A binder for this putative DNA-binding domain-containing protein from Chromobacterium faces a mixed surface, where helices and strands set hydrophobic side chains among charged ones. The problem is to cover the greasy groups without stripping water from charges that then find no partner.

Target sequence: MNTHSTLEAGRRFNRLLRAPQTDAGELTPAIKLYRDFLRSNIEEVVKHVFPLYFSQVDAATLRRQVDGFLAHHSASAPEFHHIATEFLVFMQPTAPAALRQCLEYEWVLLKAEVDPAVVEPPSGEPLDDAILSLNPTLTCIELDLKAAGLSGAFAIFRDARHQVRQKPLNRFDRHVLAGLETPRCYASLKAACAIADAAPLRQWLLDAIATGLVQTRQPSMTSMNGSPRRPAATQGV

Starting minibinder: MRRLDFLFFRLVRIEADEFDPDDFDVERELEYEGRRFRVRLFFEDGEFRAESLDPDFEVRVDEPYDYDDGSVVLRVNVFDVYD

Computed backbone of the complex, before any changes:
Amino acid sequence: MNTHSTLEAGRRFNRLLRAPQTDAGELTPAIKLYRDFLRSNIEEVVKHVFPLYFSQVDAATLRRQVDGFLAHHSASAPEFHHIATEFLVFMQPTAPAALRQCLEYEWVLLKAEVDPAVVEPPSGEPLDDAILSLNPTLTCIELDLKAAGLSGAFAIFRDARHQVRQKPLNRFDRHVLAGLETPRCYASLKAACAIADAAPLRQWLLDAIATGLVQTRQPSMTSMNGSPRRPAATQGV
Amino acid sequence: MRRLDFLFFRLVRIEADEFDPDDFDVERELEYEGRRFRVRLFFEDGEFRAESLDPDFEVRVDEPYDYDDGSVVLRVNVFDVYD
């Protein structure tokens, strides 16, 4: 079986999903079976990605939402995270406000997990010599989800061991994260945050590096291949 | 000085046949707690950009989520503006 036949079947599936249906029309038994199979696969994806949302919505409502999704959307992407993204696009304007945030939270967890960005382990560079940047998979989100017991601001990111992490953020956390919107060294960050007492910031950074929230790398020497160039005497301030 | 509080995000799909990098500048309507407001989505200097047409909101876009068929989904982050 060549891949051309598989691509043609995928294009036919999309046409069937978008074809208008009238109550007077009757689908052949083979097309009905095929659509039922595809509906079941989409429903399984939605249940897998959005279990918190599904726990808040009865089965009949979820079935109607999945049927609505299939009627109005081309599911051309084969991967689970593309289907889940398209489902959220479909649901955001129509979901009840109280439940919309469940979908959004679970989608943020998925995107952190499947984000193609490479998350490196800490470089081992001493804090005073390191360039600091935010984890490339980081999303900050404000939540009020009683079903999950989550209230307030959270950082969601994937660590170097491929585990999705969730950290509640207080005012100091958010202040330091804002200072790292661009990569910078420790001295620059301290100045940007206008922090008089360095000890809390230093401890915060050590903890954030350990959990993977903040990334470290060696200072770059133009286009060098990463050999360290650290003038230790100039770093003694 | 303006202060920004993150409120929510919305996913906006751009179909492959809607996007021309030399001529992409569209308006979309977003909704928050019954309030509707318009945002401008455009492509400039090789990046998607966003601008709120309502002064009570600020918007920013993340890196696009590209699909194999040439379509994209933008995460539009919406902030409340105060002070």

Every structure here is a computer model, and every outcome is predicted from those models rather than measured. Each round mutates the incumbent, the best binder so far.

Round 1 makes R10V and L11V in the binder's first strand. R10 forms a salt bridge with target E104, close to the like charge of R100. L11 rests against target L88, V89 and W107, with a backbone hydrogen bond to Q92. The pair underperforms the starting design in silico and gives no reliable pose. Valine lacks both arginine's charge and leucine's reach, and either loss could be responsible.

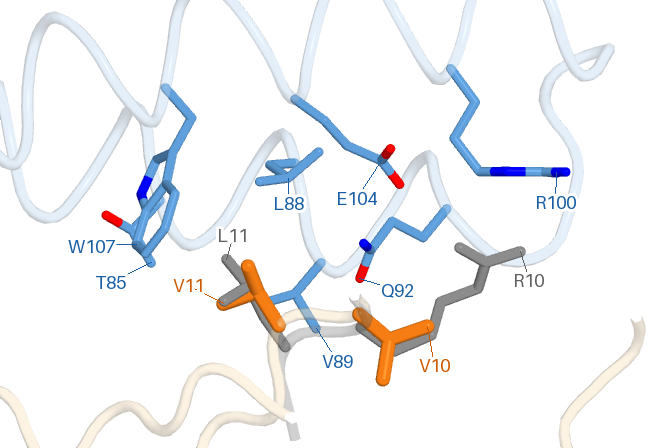
R10V and L11V near target L88, V89, E104 and W107, with old side chains gray, new ones orange and target residues blue. The close-ups each come from a single predicted structure, whose polar contacts are dashed; the discussion ignores those that don't recur across predictions.

Round 2 tries Y67H and V73W, in strands 6 and 7. Y67 lies against target H82 and hydrogen-bonds to E86, while V73 touches target T85 and V89. This variant scores below the incumbent. Its placement is uncertain, but histidine may fall short of E86, or tryptophan may crowd the helix.

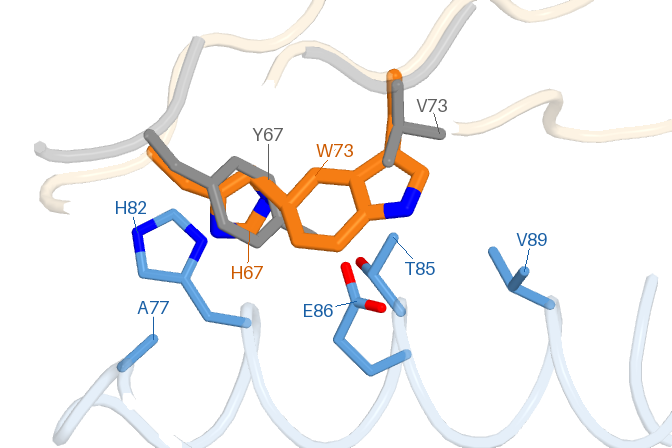
Y67H and V73W overlaid on the earlier pose, beside target H82, T85, E86 and V89.

Round 3 is Y65F, removing the hydroxyl from a strand 6 ring that contacts target W107 and K111. The variant scores about level with the incumbent, which stays. No dependable pose emerges to show how the new ring sits.

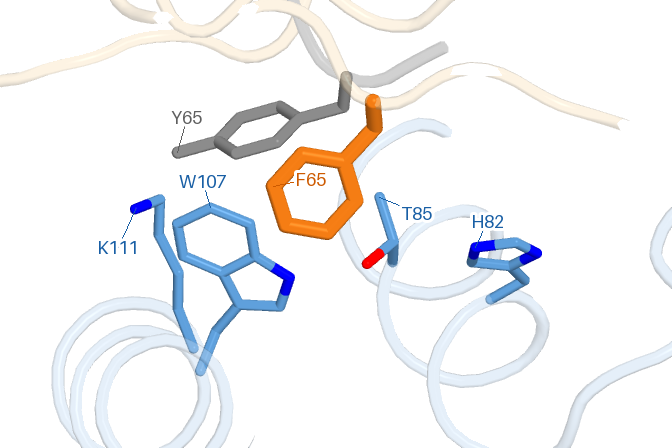
Y65F beside target W107 and K111.

Round 4 combines L7F in strand 1 with R60K in strand 5. L7 has no consistent partner, and R60 only grazes target E181. The combination outperforms the incumbent in silico and replaces it. In a shifted pose, K60 forms a salt bridge with target E181 and F7 brushes target E142. The charge pair may help, though neither mutation is tested alone.

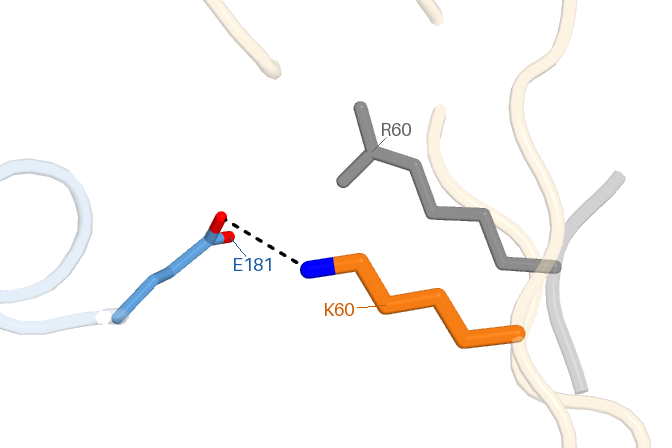
R60K beside target E181.

Round 5 makes F9S, R13H and Y67R. In strand 1, F9 nestles among target L88, E104, W107, V108 and I141, and R13 pairs with target E86, the acid that also accepts Y67's hydrogen bond. The triple scores far below the incumbent and cannot be placed with confidence. Losing aromatic contact and disturbing the partners of E86 are both plausible costs.

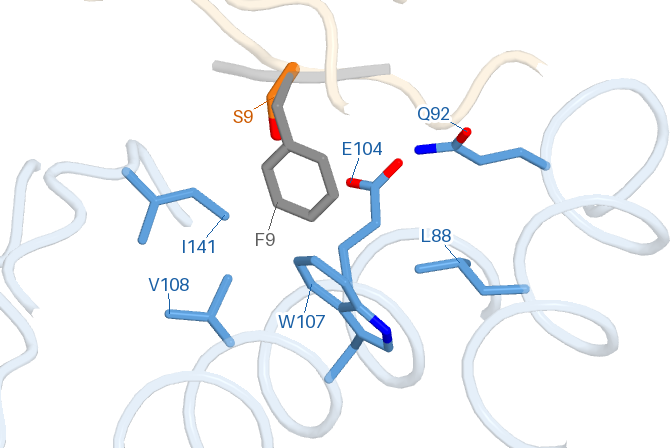
F9S overlaid on the earlier pose, among target L88, W107, V108 and I141.

Round 6 changes that same enclosed phenylalanine alone, with F9K. It underperforms in silico. The pose moves, K9 makes only glancing contact with target Q92 and E104, and binder R10 loses its contact with Q92. A flexible, charged chain is probably a poor substitute for a ring on this largely nonpolar patch.

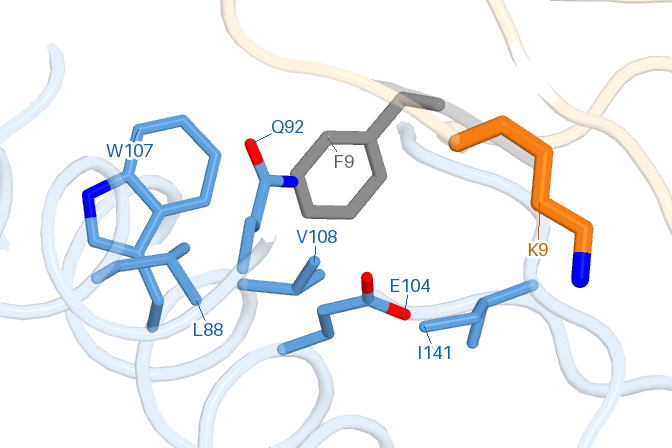
F9K among target L88, Q92, E104, W107 and V108.

Round 7 pairs E31D with Y65R. E31, in strand 2, forms a salt bridge with target R100, and Y65 now touches target T85, W107 and K111. The result falls far below the incumbent, with no trustworthy pose. The shorter acid may miss R100, while arginine would trade a ring for a positive charge beside K111.

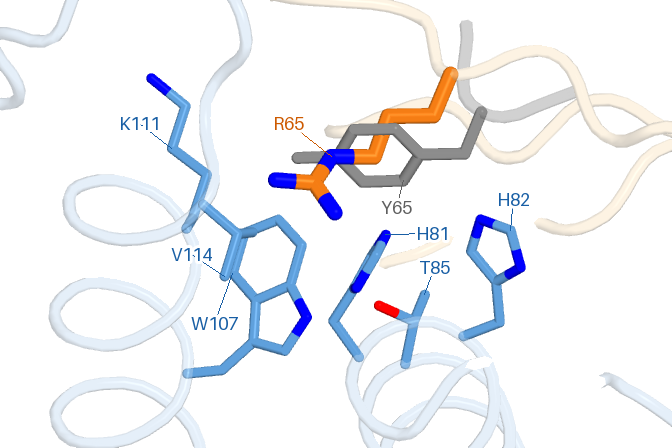
Y65R near target T85, W107 and K111.

Round 8 makes F7L and L11F. F7 lightly touches target E142, and L11 sits against target L88, V89 and W107. The variant scores below the incumbent, and its pose is unresolved. Phenylalanine may be too broad for position 11, but the reversion at position 7 could also contribute.

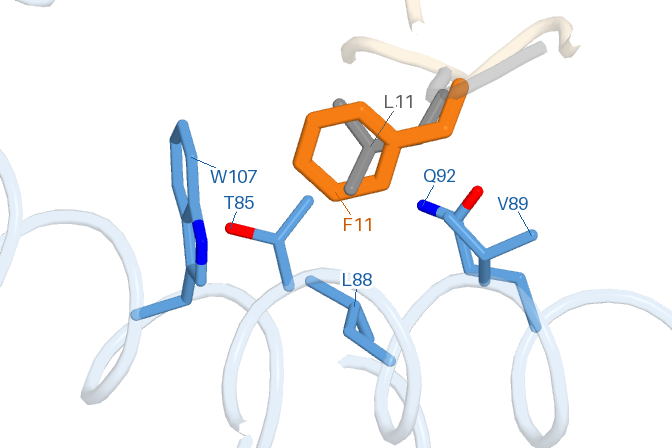
L11F beside target L88, V89 and W107.

Round 9 tests L11Y alone at the same hydrophobic contact. It underperforms by a wide margin in silico. There is no reliable pose to inspect, but together with the valine and phenylalanine variants, this suggests a space suited to leucine's size and shape.

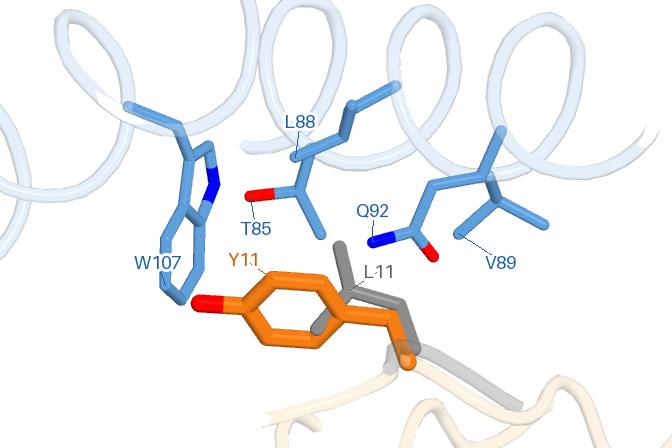
L11Y overlaid on the earlier pose, near target L88, V89 and W107.

Round 10 returns to Y65F, now with F7 and K60 present and the tyrosine touching target T85, W107 and K111. It scores above the incumbent and is kept. F65 retains the contacts with W107 and K111, so the hydroxyl appears dispensable. The contacts do not explain the difference from round 3, which suggests that a mutation's effect can depend on its background.

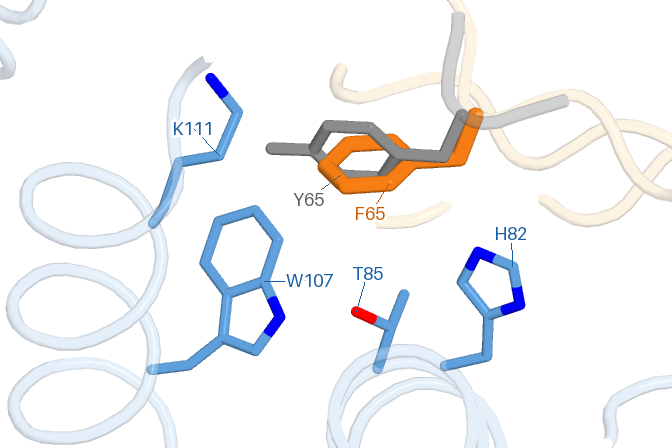
Y65F with target T85, W107 and K111.

Round 11 adds hydroxyls in strand 1 through F6Y and F7Y. Both original rings meet target E142, F6 only faintly. The computed outcome is essentially unchanged, and the incumbent stays. Y6 rests on target E142, while Y7 reaches target C140, I141 and A153 and bonds backbone to backbone with E142. Binder D5 also meets target R174. Added contacts evidently need not improve a prediction.

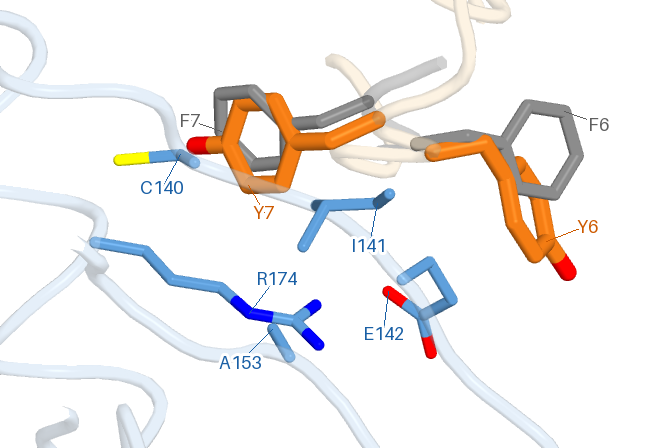
F6Y and F7Y near target C140, I141, E142 and A153.

Round 12 is R10G, deleting a side chain that lies along target Q92 and R100 and pairs with E104. The variant scores far below the incumbent and has no well-defined pose. The salt bridge and packing probably outweigh repulsion from R100, and glycine may also loosen the strand.

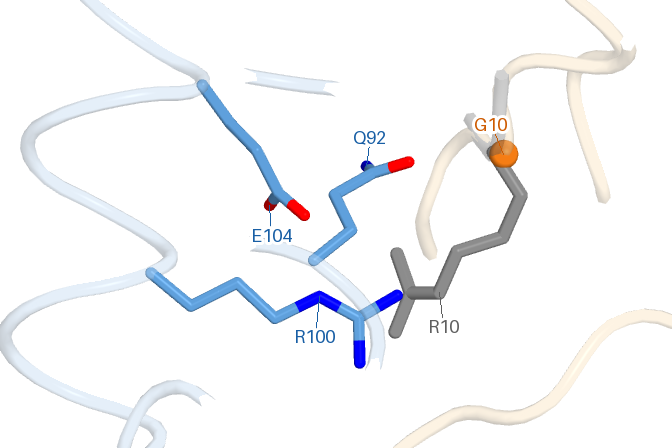
R10G beside target Q92, R100 and E104.

Round 13 combines K60R with R75M. K60 pairs with target E181, while R75, in strand 7, leans on target W107 and hydrogen-bonds to T139. The pair outperforms in silico, and both mutations carry forward. The pose shifts: R60 keeps the E181 bridge, M75 contacts target W107 and K111, and binder D62 gains a salt bridge to K111. Binder F9 loses target I141, and binder E31 loses its bridge to R100. Removing a positive charge near K111 may be the benefit, although R75M is not isolated.

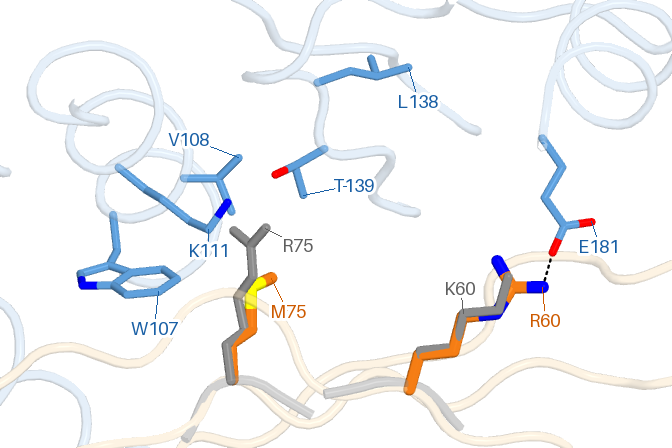
R75M and K60R with target W107, K111, T139 and E181.

Round 14 makes F9V and R10N. F9 contacts target L88, E104, W107 and V108, and R10 touches target Q92 while pairing with E104. This variant underperforms heavily in silico, leaving no credible pose. Shrinking the ring and removing the charge likely both hurt, consistent with rounds 6 and 12.

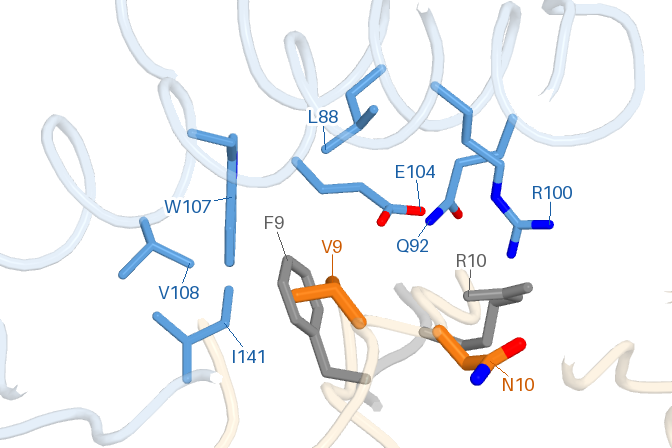
F9V and R10N among target L88, Q92, E104, W107 and V108.

Round 15 tries D5V in the binder's N-terminal loop, where aspartate just skims target R174. It scores above the incumbent and takes its place. With the pose shifted, V5 settles against target C140, I141, E142, A153 and R174. Binder L4 gains target C140 and L177, and binder F6 trades side-chain contact with E142 for T139. An uncharged residue probably enters this partly nonpolar patch more easily than an acid, particularly next to E142.

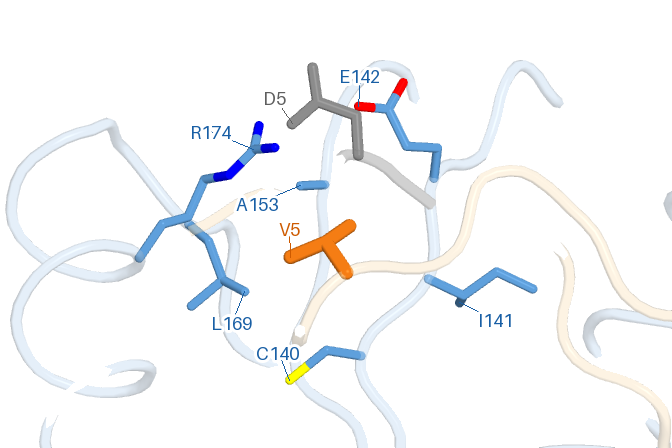
D5V, with the old binder overlaid on the new pose, near target C140, I141, E142, A153 and R174.

Round 16 makes R2F, V5T and F6L. Loop residue R2 has no lasting contact, and V5 occupies the patch just described. F6 touches target T139, C140 and I141, with backbone hydrogen bonds to C140 and E142. The triple outperforms the incumbent in silico and is retained. F2 reaches target A178 and E181, while T5 keeps most of valine's contacts and hydrogen-bonds to target R174. L6 preserves the backbone pairing and the I141 contact, and binder L4 adds target L134. Wider nonpolar coverage and the new hydrogen bond may both help, but their shares are unknown.

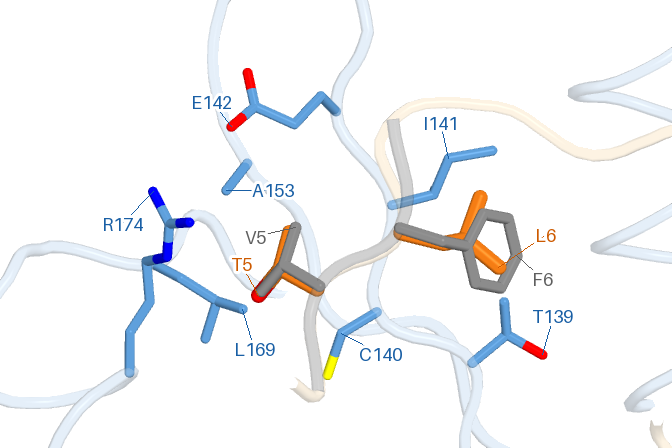
V5T and F6L beside target C140, I141, E142 and R174.

The round 16 design is the best overall, scoring far above the start with a confidently predicted interface. Its net mutations are R2F, D5T, F6L, L7F, Y65F and R75M.

Final sequence: MFRLTLFFFRLVRIEADEFDPDDFDVERELEYEGRRFRVRLFFEDGEFRAESLDPDFEVRVDEPFDYDDGSVVLMVNVFDVYD

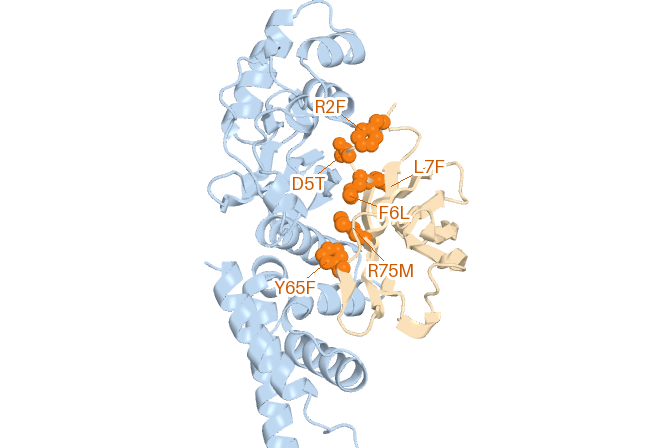
The final complex, with the target pale blue, the binder pale orange and side chains that differ from the start as orange spheres.

The predictions favor a hydrophobic center, with phenylalanine at binder position 9 and leucine at 11 covering target L88, V89, W107 and V108. Beside it, they favor phenylalanine at 65 and, less certainly, methionine at 75 against target W107 and K111. Arginine at 10 pairs with target E104, and the best model also keeps binder R13 and Y67 at target E86, a small valine at 73, and acids at 31 and 62 facing target R100 and K111. Near the N-terminus, the favored arrangement has a small uncharged residue at 5, nonpolar side chains at 2 and 4, and the backbone at 6 paired with target C140 and E142. The models disfavor charge at 9, tyrosine at 11 and glycine at 10. Combined mutations also caution against small residues at 9, other departures from leucine at 11, arginine at 65 or 67, and bulk at 73.